# A helical minibinder against a DUF4829 protein

The starting design is a 94-residue minibinder that rests mainly through helices 1 and 4 on its target, a DUF4829 domain-containing protein from Bacillaceae. Helix 1 covers a largely nonpolar patch, while helix 4 runs from that patch past a tryptophan to a charged edge.

Target sequence: MGGLRVGEPKQAVEFWILGVNNRSGAIQYTMLSPSLQEKTRSKFEETRWITGQSSPSVNNFRLTNEEKLNESKRRYTVKYDVESSTQNLVSGQKIIIVEKNLEPFKENWFISSITTKYNEWEAFTPAETVLK

Starting binder sequence: SYKEAWKGADKDLKILSKAMGLDPNKIRKAFLEVLKRAGYDKNKLDEGFRKEAKRAILEIGKEKGLSEKEIKLLFKVLRVFLAEMQAAQRDANQ

In silico complex, binder last:
């Protein structure tokens, strides 16, 4: 039980997941660093701030690893399940980098990159890049 | 449209409030007061408005005795609101 700790670096990931689960591009976007926001704004606008797909469905997001790279940078591994009406459940993975922003009125941790590990179709939000 | 952008922002306000264990009606009321104090004008969402809105969040937070958690949520709501309004502004300019 500990309550949600405001301003913690993994909170950015948790709210991003919340945005993904609710298909809210705006929630996802606000968790991104200013630099990533600028790079991806037009893609979010193309979706009209609604993201995701009904099939294959993606669910059961889990933070499975947290790594402190330095005082201002964290790396998170997020796993999830992918399911369609024609295929068995399979697992997917994203690597999310969170960095500390020193701007006024906050002491905020923001997502600076989201890397989708296996397949291009698993990059179901505008801010993701695909490995390989 | 601006009406659809507001509906989207309100939906996101509810999602964020519930996720943080906070009362969305309380947060909405505070946020509307923030917009009023900041001089919200849908046709003038510039850096001046953004600065005034941030100031208003802090002022209203002190006046109403809002928790740090509630104040941080208002900042998140402001960012979500502005993101939604950008989309509406682009549609209006077409």
């Amino acid at each position: 039980m500990g309550g949600l700790r405001v301003g913690e670096p993994k909170q950015a990931v948790e709210f991003w997941i919340l945005g993904v689960n609710n298909r809210s591009g705006a929630i996802q976007y606000t968790m991104l660093s200013p630099s990533l926001q600028e790079k991806t704004r037009s893609k979010f606008e193309e979706t009209r701030w609604i993201t995701g797909q009904s099939s294959p469905s993606v669910n059961n997001f889990r933070l499975t690893n947290e790594e402190k790279l330095n005082e201002s940078k964290r790396r998170y591994t997020v796993k999830y399940d992918v399911e369609s009406s024609t295929q068995n459940l399979v697992s997917g993975q994203k690597i999310i980098i969170v960095e500390k922003n020193l701007e006024p009125f906050k002491e905020n941790w923001f997502i600076s990159s989201i890397t989708t590990k296996y397949n291009e179709w698993e990059a179901f939000t505008p801010a993701e890049t695909v490995l390989k | 449209s601006y009406k659809e952008a507001w509906k989207g922002a309100d939906k996101d306000l509810k999602i964020l409030s519930k996720a943080m264990g906070l009362d969305p009606n309380k947060i909405r009321k505070a946020f509307l007061e923030v917009l009023k104090r900041a001089g919200y004008d849908k046709n003038k969402l510039d850096e001046g408005f953004r600065k005034e809105a941030k100031r208003a969040i802090l002022e209203i937070g002190k006046e109403k005795g809002l928790s740090e958690k509630e104040i941080k949520l208002l900042f998140k709501v402001l960012r979500v609101f502005l993101a939604e309004m950008q989309a509406a502004q682009r549609d209006a300019n077409q």

Everything said here about structures and binding comes from computed predictions, not from measurement. Each design is compared with the reference, the best design so far, which is initially the starting sequence.

## Helix 1 and the far end of helix 4

What happens when L16A shortens a leucine in helix 1? The design is less likely to bind, by the model. Leu16 lies against the target's Phe15 and Ile27, whereas the alanine variant cannot be placed with confidence. A methyl group is probably too small to fill this nonpolar space.

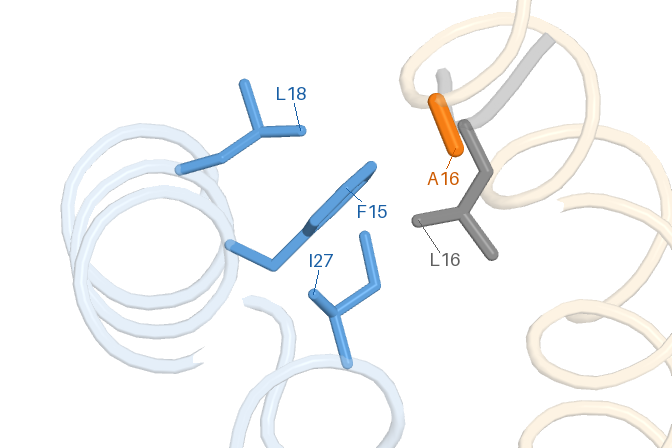
L16A near Phe15, Leu18 and Ile27, with the old side chain gray, the new one orange and target residues blue. In every panel, a dashed line is a polar contact in that particular model; the discussion ignores those that don't recur across predictions.

Does adding a hydroxyl to helix 4 with A87S matter? The modelled interface improves greatly, and this design becomes the reference. Ala87 touches only the target's Trp49. Serine keeps that contact, adds a hydrogen bond to Trp49 and reaches the target's Glu45, so a small polar group seems well suited here. Elsewhere, binder Glu84 meets Trp49 and binder Lys76 pairs with target Glu107, although binder Arg90 comes near the similarly charged target Arg41.

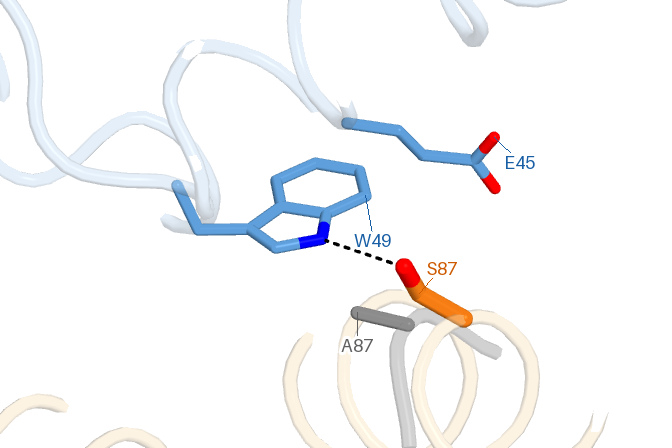
A87S beside the target's Glu45 and Trp49.

One turn further along, how does R90Y fare? It is computed to be strongly unfavorable. Tyrosine makes no lasting contact, the salt bridge from Arg90 to the target's Glu45 disappears, and binder Ser87 also parts from Glu45. That bridge apparently outweighs any repulsion from the target's Arg41.

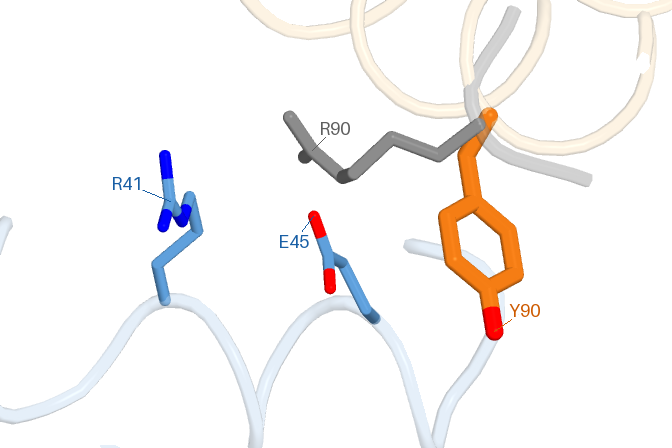
R90Y with the target's Arg41 and Glu45.

## Helix 1 opposite the target's Ser24

What does reversing a charge with D12K do? By the model, binding becomes far less likely. Asp12 hydrogen-bonds to the target's Ser24 and leans on its Ile27, but with lysine no reliable binding arrangement emerges. A long, positive side chain presumably cannot replace a compact hydrogen-bond acceptor.

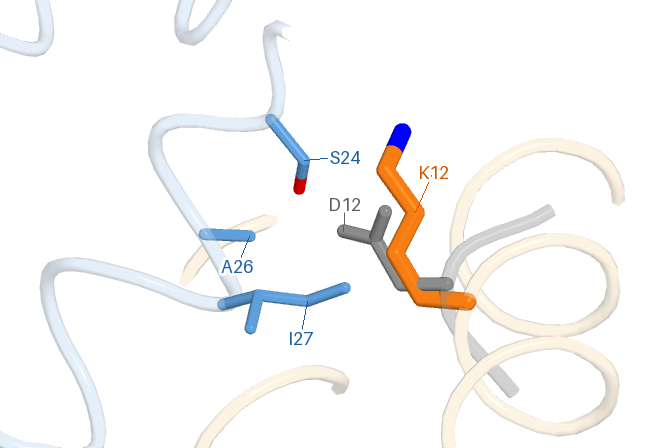
D12K facing the target's Ser24, Ala26 and Ile27.

And if D12E keeps the charge but adds length? The modelled interface deteriorates. Glutamate retains the hydrogen bond to the target's Ser24 and the contact with Ile27, and also settles against Ser24 and Ala26. The contacts do not explain the loss, though the longer chain may fit less comfortably.

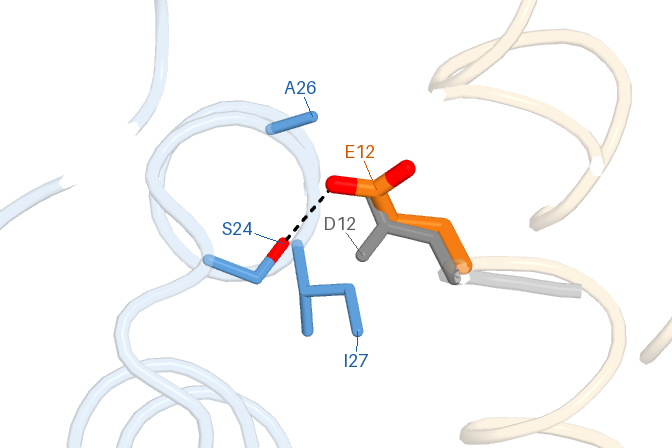
D12E beside the target's Ser24, Ala26 and Ile27.

How about the small, neutral side chain of D12S? This mutation is computed to be very unfavorable. Serine still touches the target's Ile27 but makes no hydrogen bond to Ser24, perhaps for lack of reach. The salt bridge from binder Lys76 to target Glu107 goes too, as does the contact of binder Ser87 with target Glu45.

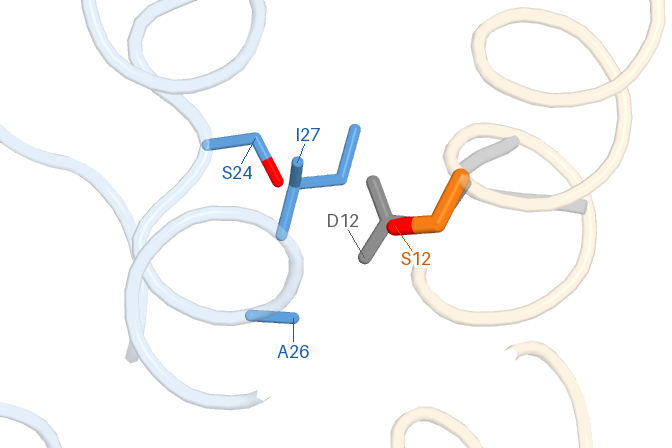
D12S with the target's Ser24, Ala26 and Ile27.

## Along helices 4 and 1

What follows when D91E lengthens an acid near the end of helix 4? The design is more likely to bind, by the model, and the reference now carries A87S/D91E. Both acids form a salt bridge with the target's Arg48, so the contacts alone do not account for the gain. Glutamate's extra reach may allow a more relaxed pairing with this loop residue.

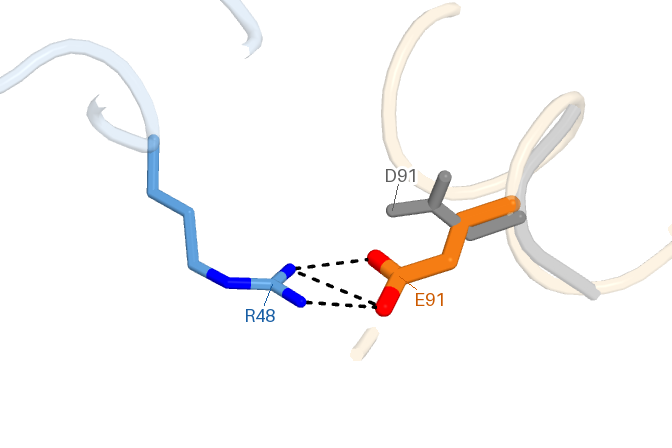
D91E opposite the target's Arg48.

Back in helix 1, what is the effect of L16K? The modelled interface deteriorates sharply. Where leucine nestles against the target's Phe15 and Ile27, lysine leaves the binder without a dependable placement. Lysine has the length that alanine lacks, but burying its charge is probably costly.

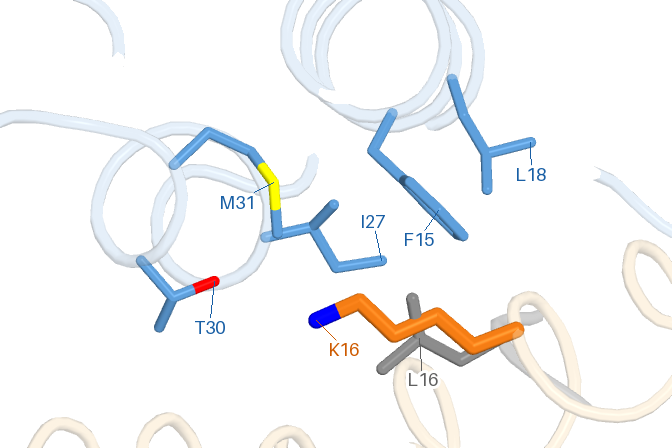
L16K laid onto the earlier design's pose, near the target's Phe15, Leu18, Ile27, Thr30 and Met31.

How does the middle of helix 4 respond to V80H? The design is much less likely to bind, by the model. Val80 sits on the target's Ala26 and Ile27, and with histidine the predicted complex becomes uncertain. The larger, more polar ring plausibly disrupts a close nonpolar fit.

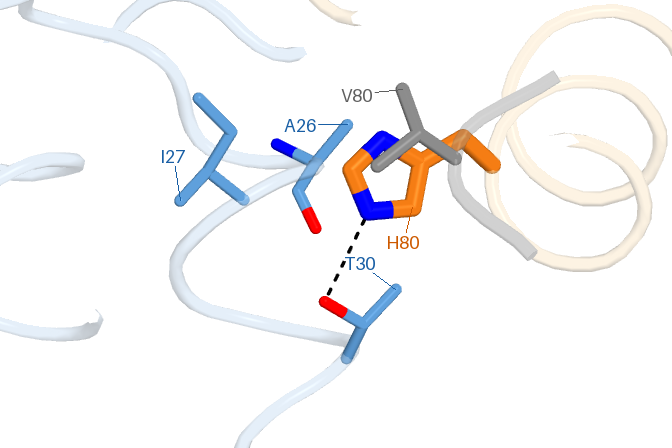
V80H against the target's Ala26, Ile27 and Thr30.

What comes of shortening a nearby acid with E84D? It is computed to be highly unfavorable. Glu84 spans the target's Ala26 and Trp49, while aspartate reaches only Ala26. Binder Ser87 also loses its hydrogen bond to Trp49 and its contact with target Glu45. New contacts from binder Val80, Ala83 and Gln86 do not compensate, which suggests that glutamate's length supports the arrangement around the tryptophan.

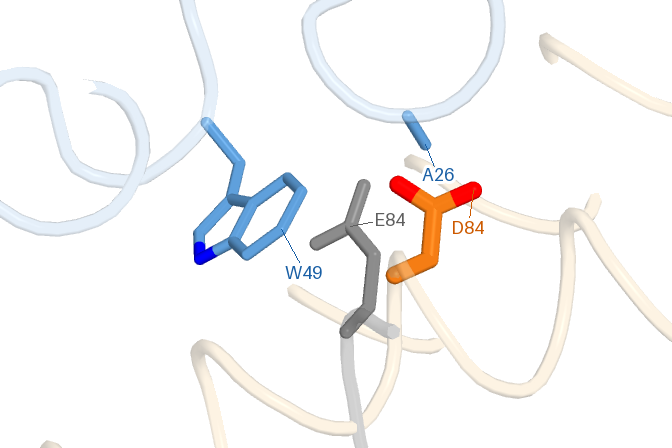
E84D with the target's Ala26 and Trp49.

## Helix 1 and the loop that follows

What does an aromatic ring do in the binder's loop, as in G21Y? The modelled interface is about as good as before, and the reference stays. Gly21 has no persistent partner, whereas tyrosine lies against the target's Gly2 and Gly3. Touching a possibly mobile chain end may be worth little.

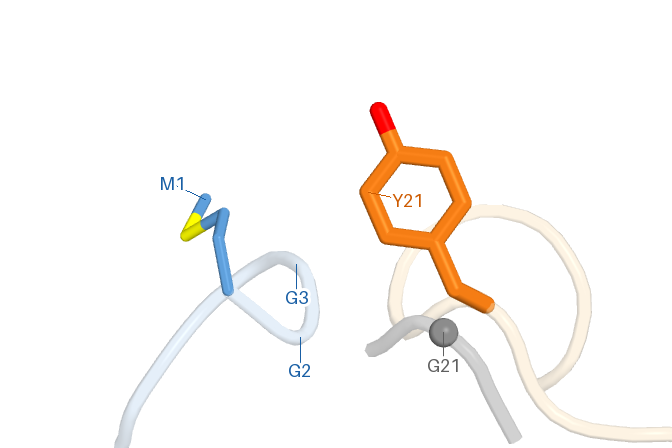
G21Y near the target's Met1, Gly2 and Gly3.

How is a larger ring received in helix 1, with D12W? Binding is far less likely, by the model. Tryptophan keeps the hydrogen bond to the target's Ser24 and the contact with Ile27, and spreads onto Leu18 and Asn22. The binder shifts, however, and although it gains contacts elsewhere, its Ile15 loses hold of target Leu18, Asn22 and Ile27. The ring appears to displace a useful neighbor.

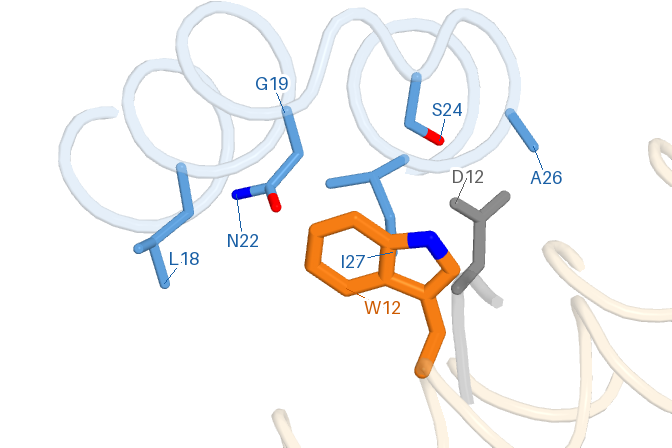
D12W among the target's Leu18, Asn22, Ser24 and Ile27.

Does A19K, which brings length and charge to helix 1, change the picture? It is computed to be roughly neutral and is not carried forward. Ala19 touches the target's Leu18, and lysine adds Phe15, while binder Lys54 no longer sits near the like charge of target Lys106. The new side chain may lay its carbons on the patch and leave its charge in water.

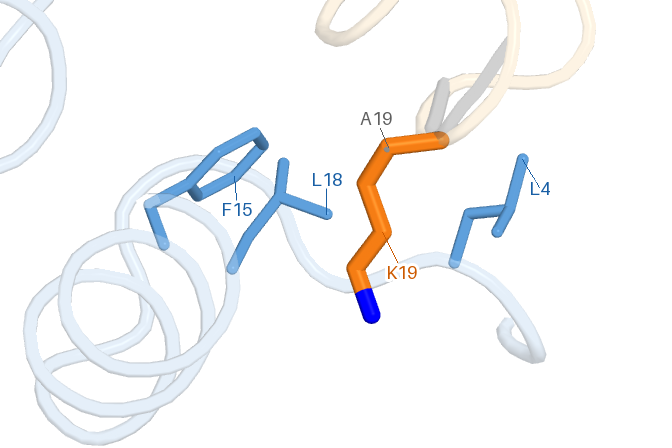
A19K beside the target's Leu4, Phe15 and Leu18.

Next door, what does M20F bring? The design is about equally likely to bind, by the model, so methionine remains. Both side chains rest on the target's Phe15, and either nonpolar group seems able to cover it.

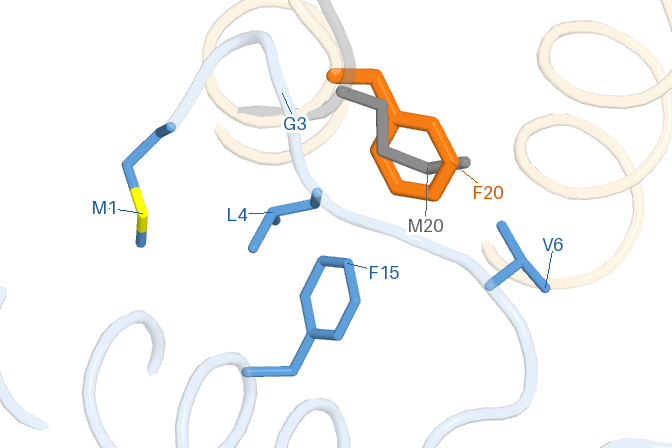
M20F near the target's Leu4, Val6 and Phe15.

## Polar and nonpolar contacts of both helices

What if S87V puts a branched, nonpolar residue in helix 4? The modelled interface deteriorates greatly. Valine still touches the target's Trp49 but lacks serine's hydrogen bond to it and the contact with Glu45. The binder moves, and its Glu84 comes off Trp49. Taken with the alanine comparison, this points to the hydroxyl as important, and valine's bulk may add a further cost.

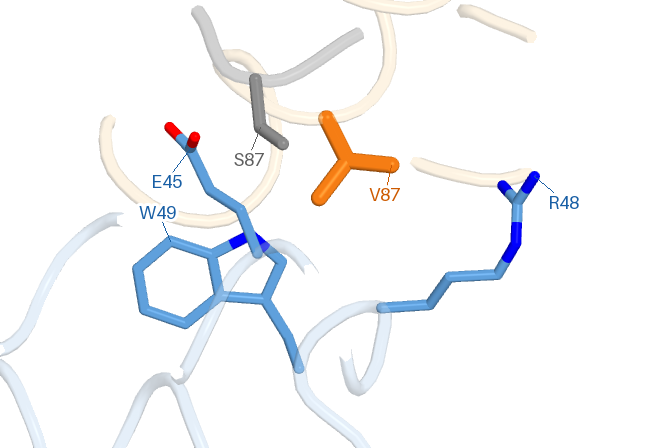
S87V with the target's Glu45, Arg48 and Trp49.

How does a neutral amide perform in helix 1, with D12Q? It is computed to be strongly unfavorable. Glutamine preserves the hydrogen bond to the target's Ser24 and the contact with Ile27, though binder Val80 loses touch with Ile27. Since glutamate is the least damaging replacement for Asp12, negative charge may matter here, even though no salt bridge appears.

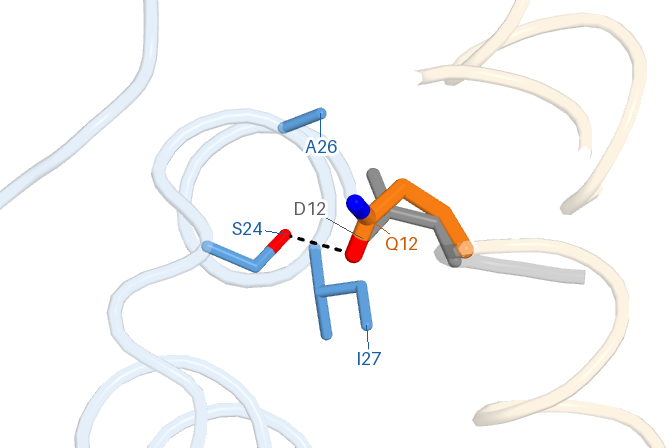
D12Q facing the target's Ser24, Ala26 and Ile27.

One turn along helix 1, what is the result of I15R? By the model, the design is far less likely to bind. Ile15 fits against the target's Leu18, Asn22 and Ile27, and the arginine variant finds no convincing position on the target. A long, charged side chain probably suits this mostly nonpolar site poorly.

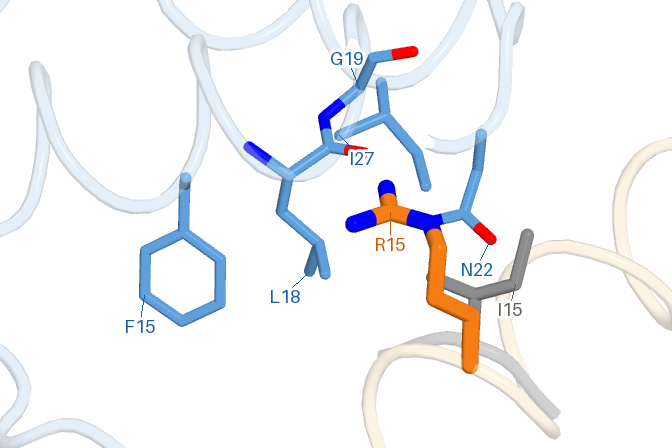
I15R laid onto the earlier design's pose, near the target's Phe15, Leu18, Asn22 and Ile27.

How does R90Y behave now that its neighbor in the binder is Glu91? The modelled interface again deteriorates severely. Tyrosine finds no stable partner, the salt bridge to the target's Glu45 is lost, and binder Ser87 separates from Glu45. A new hydrogen bond from binder Gln86 to target Arg41 and less crowding of like charges do not appear to make up for this.

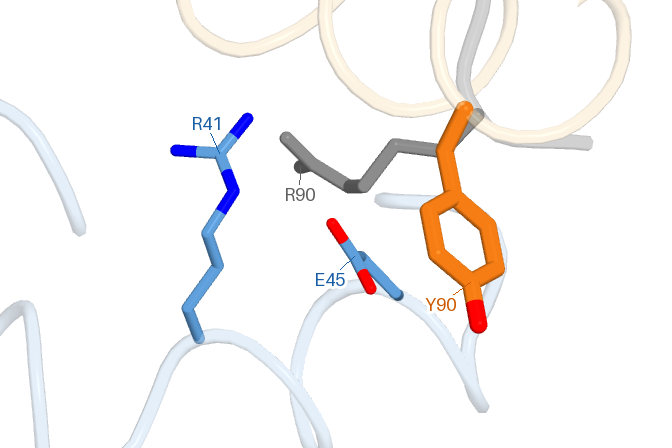
R90Y beside the target's Arg41 and Glu45.

## The whole interface

The best design of the series is A87S/D91E. By the model it is far more likely to bind than the start, and its interface is predicted with confidence.

Final binder sequence: SYKEAWKGADKDLKILSKAMGLDPNKIRKAFLEVLKRAGYDKNKLDEGFRKEAKRAILEIGKEKGLSEKEIKLLFKVLRVFLAEMQSAQREANQ

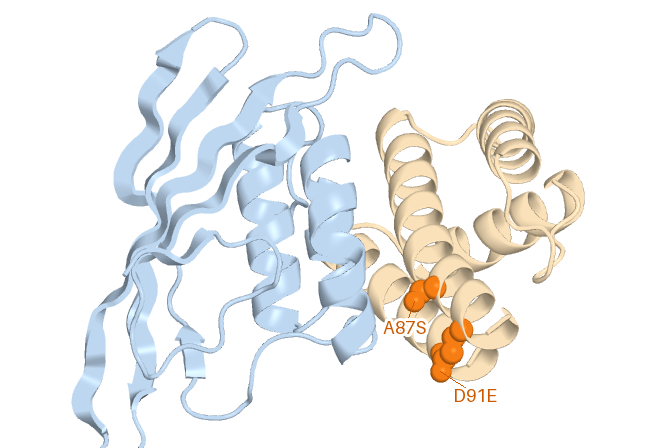
The final complex, with the target pale blue, the binder pale orange and the side chains changed by A87S/D91E as orange spheres.

On the target's patch around Phe15, Leu18, Ala26 and Ile27, the predictions favor branched, nonpolar binder residues: Ile15, Leu16 and Val80. Beside them, they favor a short acid, Asp12, hydrogen-bonded to the target's Ser24. Around the target's Trp49, they prefer the length of binder Glu84 and the small hydroxyl of Ser87. At the charged edge, they favor complementary pairs, with binder Arg90 opposite target Glu45 and binder Glu91 opposite target Arg48.

The same predictions argue against positive charge at binder positions 15 and 16, a polar ring at 80, shorter side chains at 16 and 84, valine at 87, replacing Asp12, or giving up the salt bridge at 90. Positions 19, 20 and 21 tolerate the mutations tried without a computed gain, so added contact alone is no guarantee of a better design.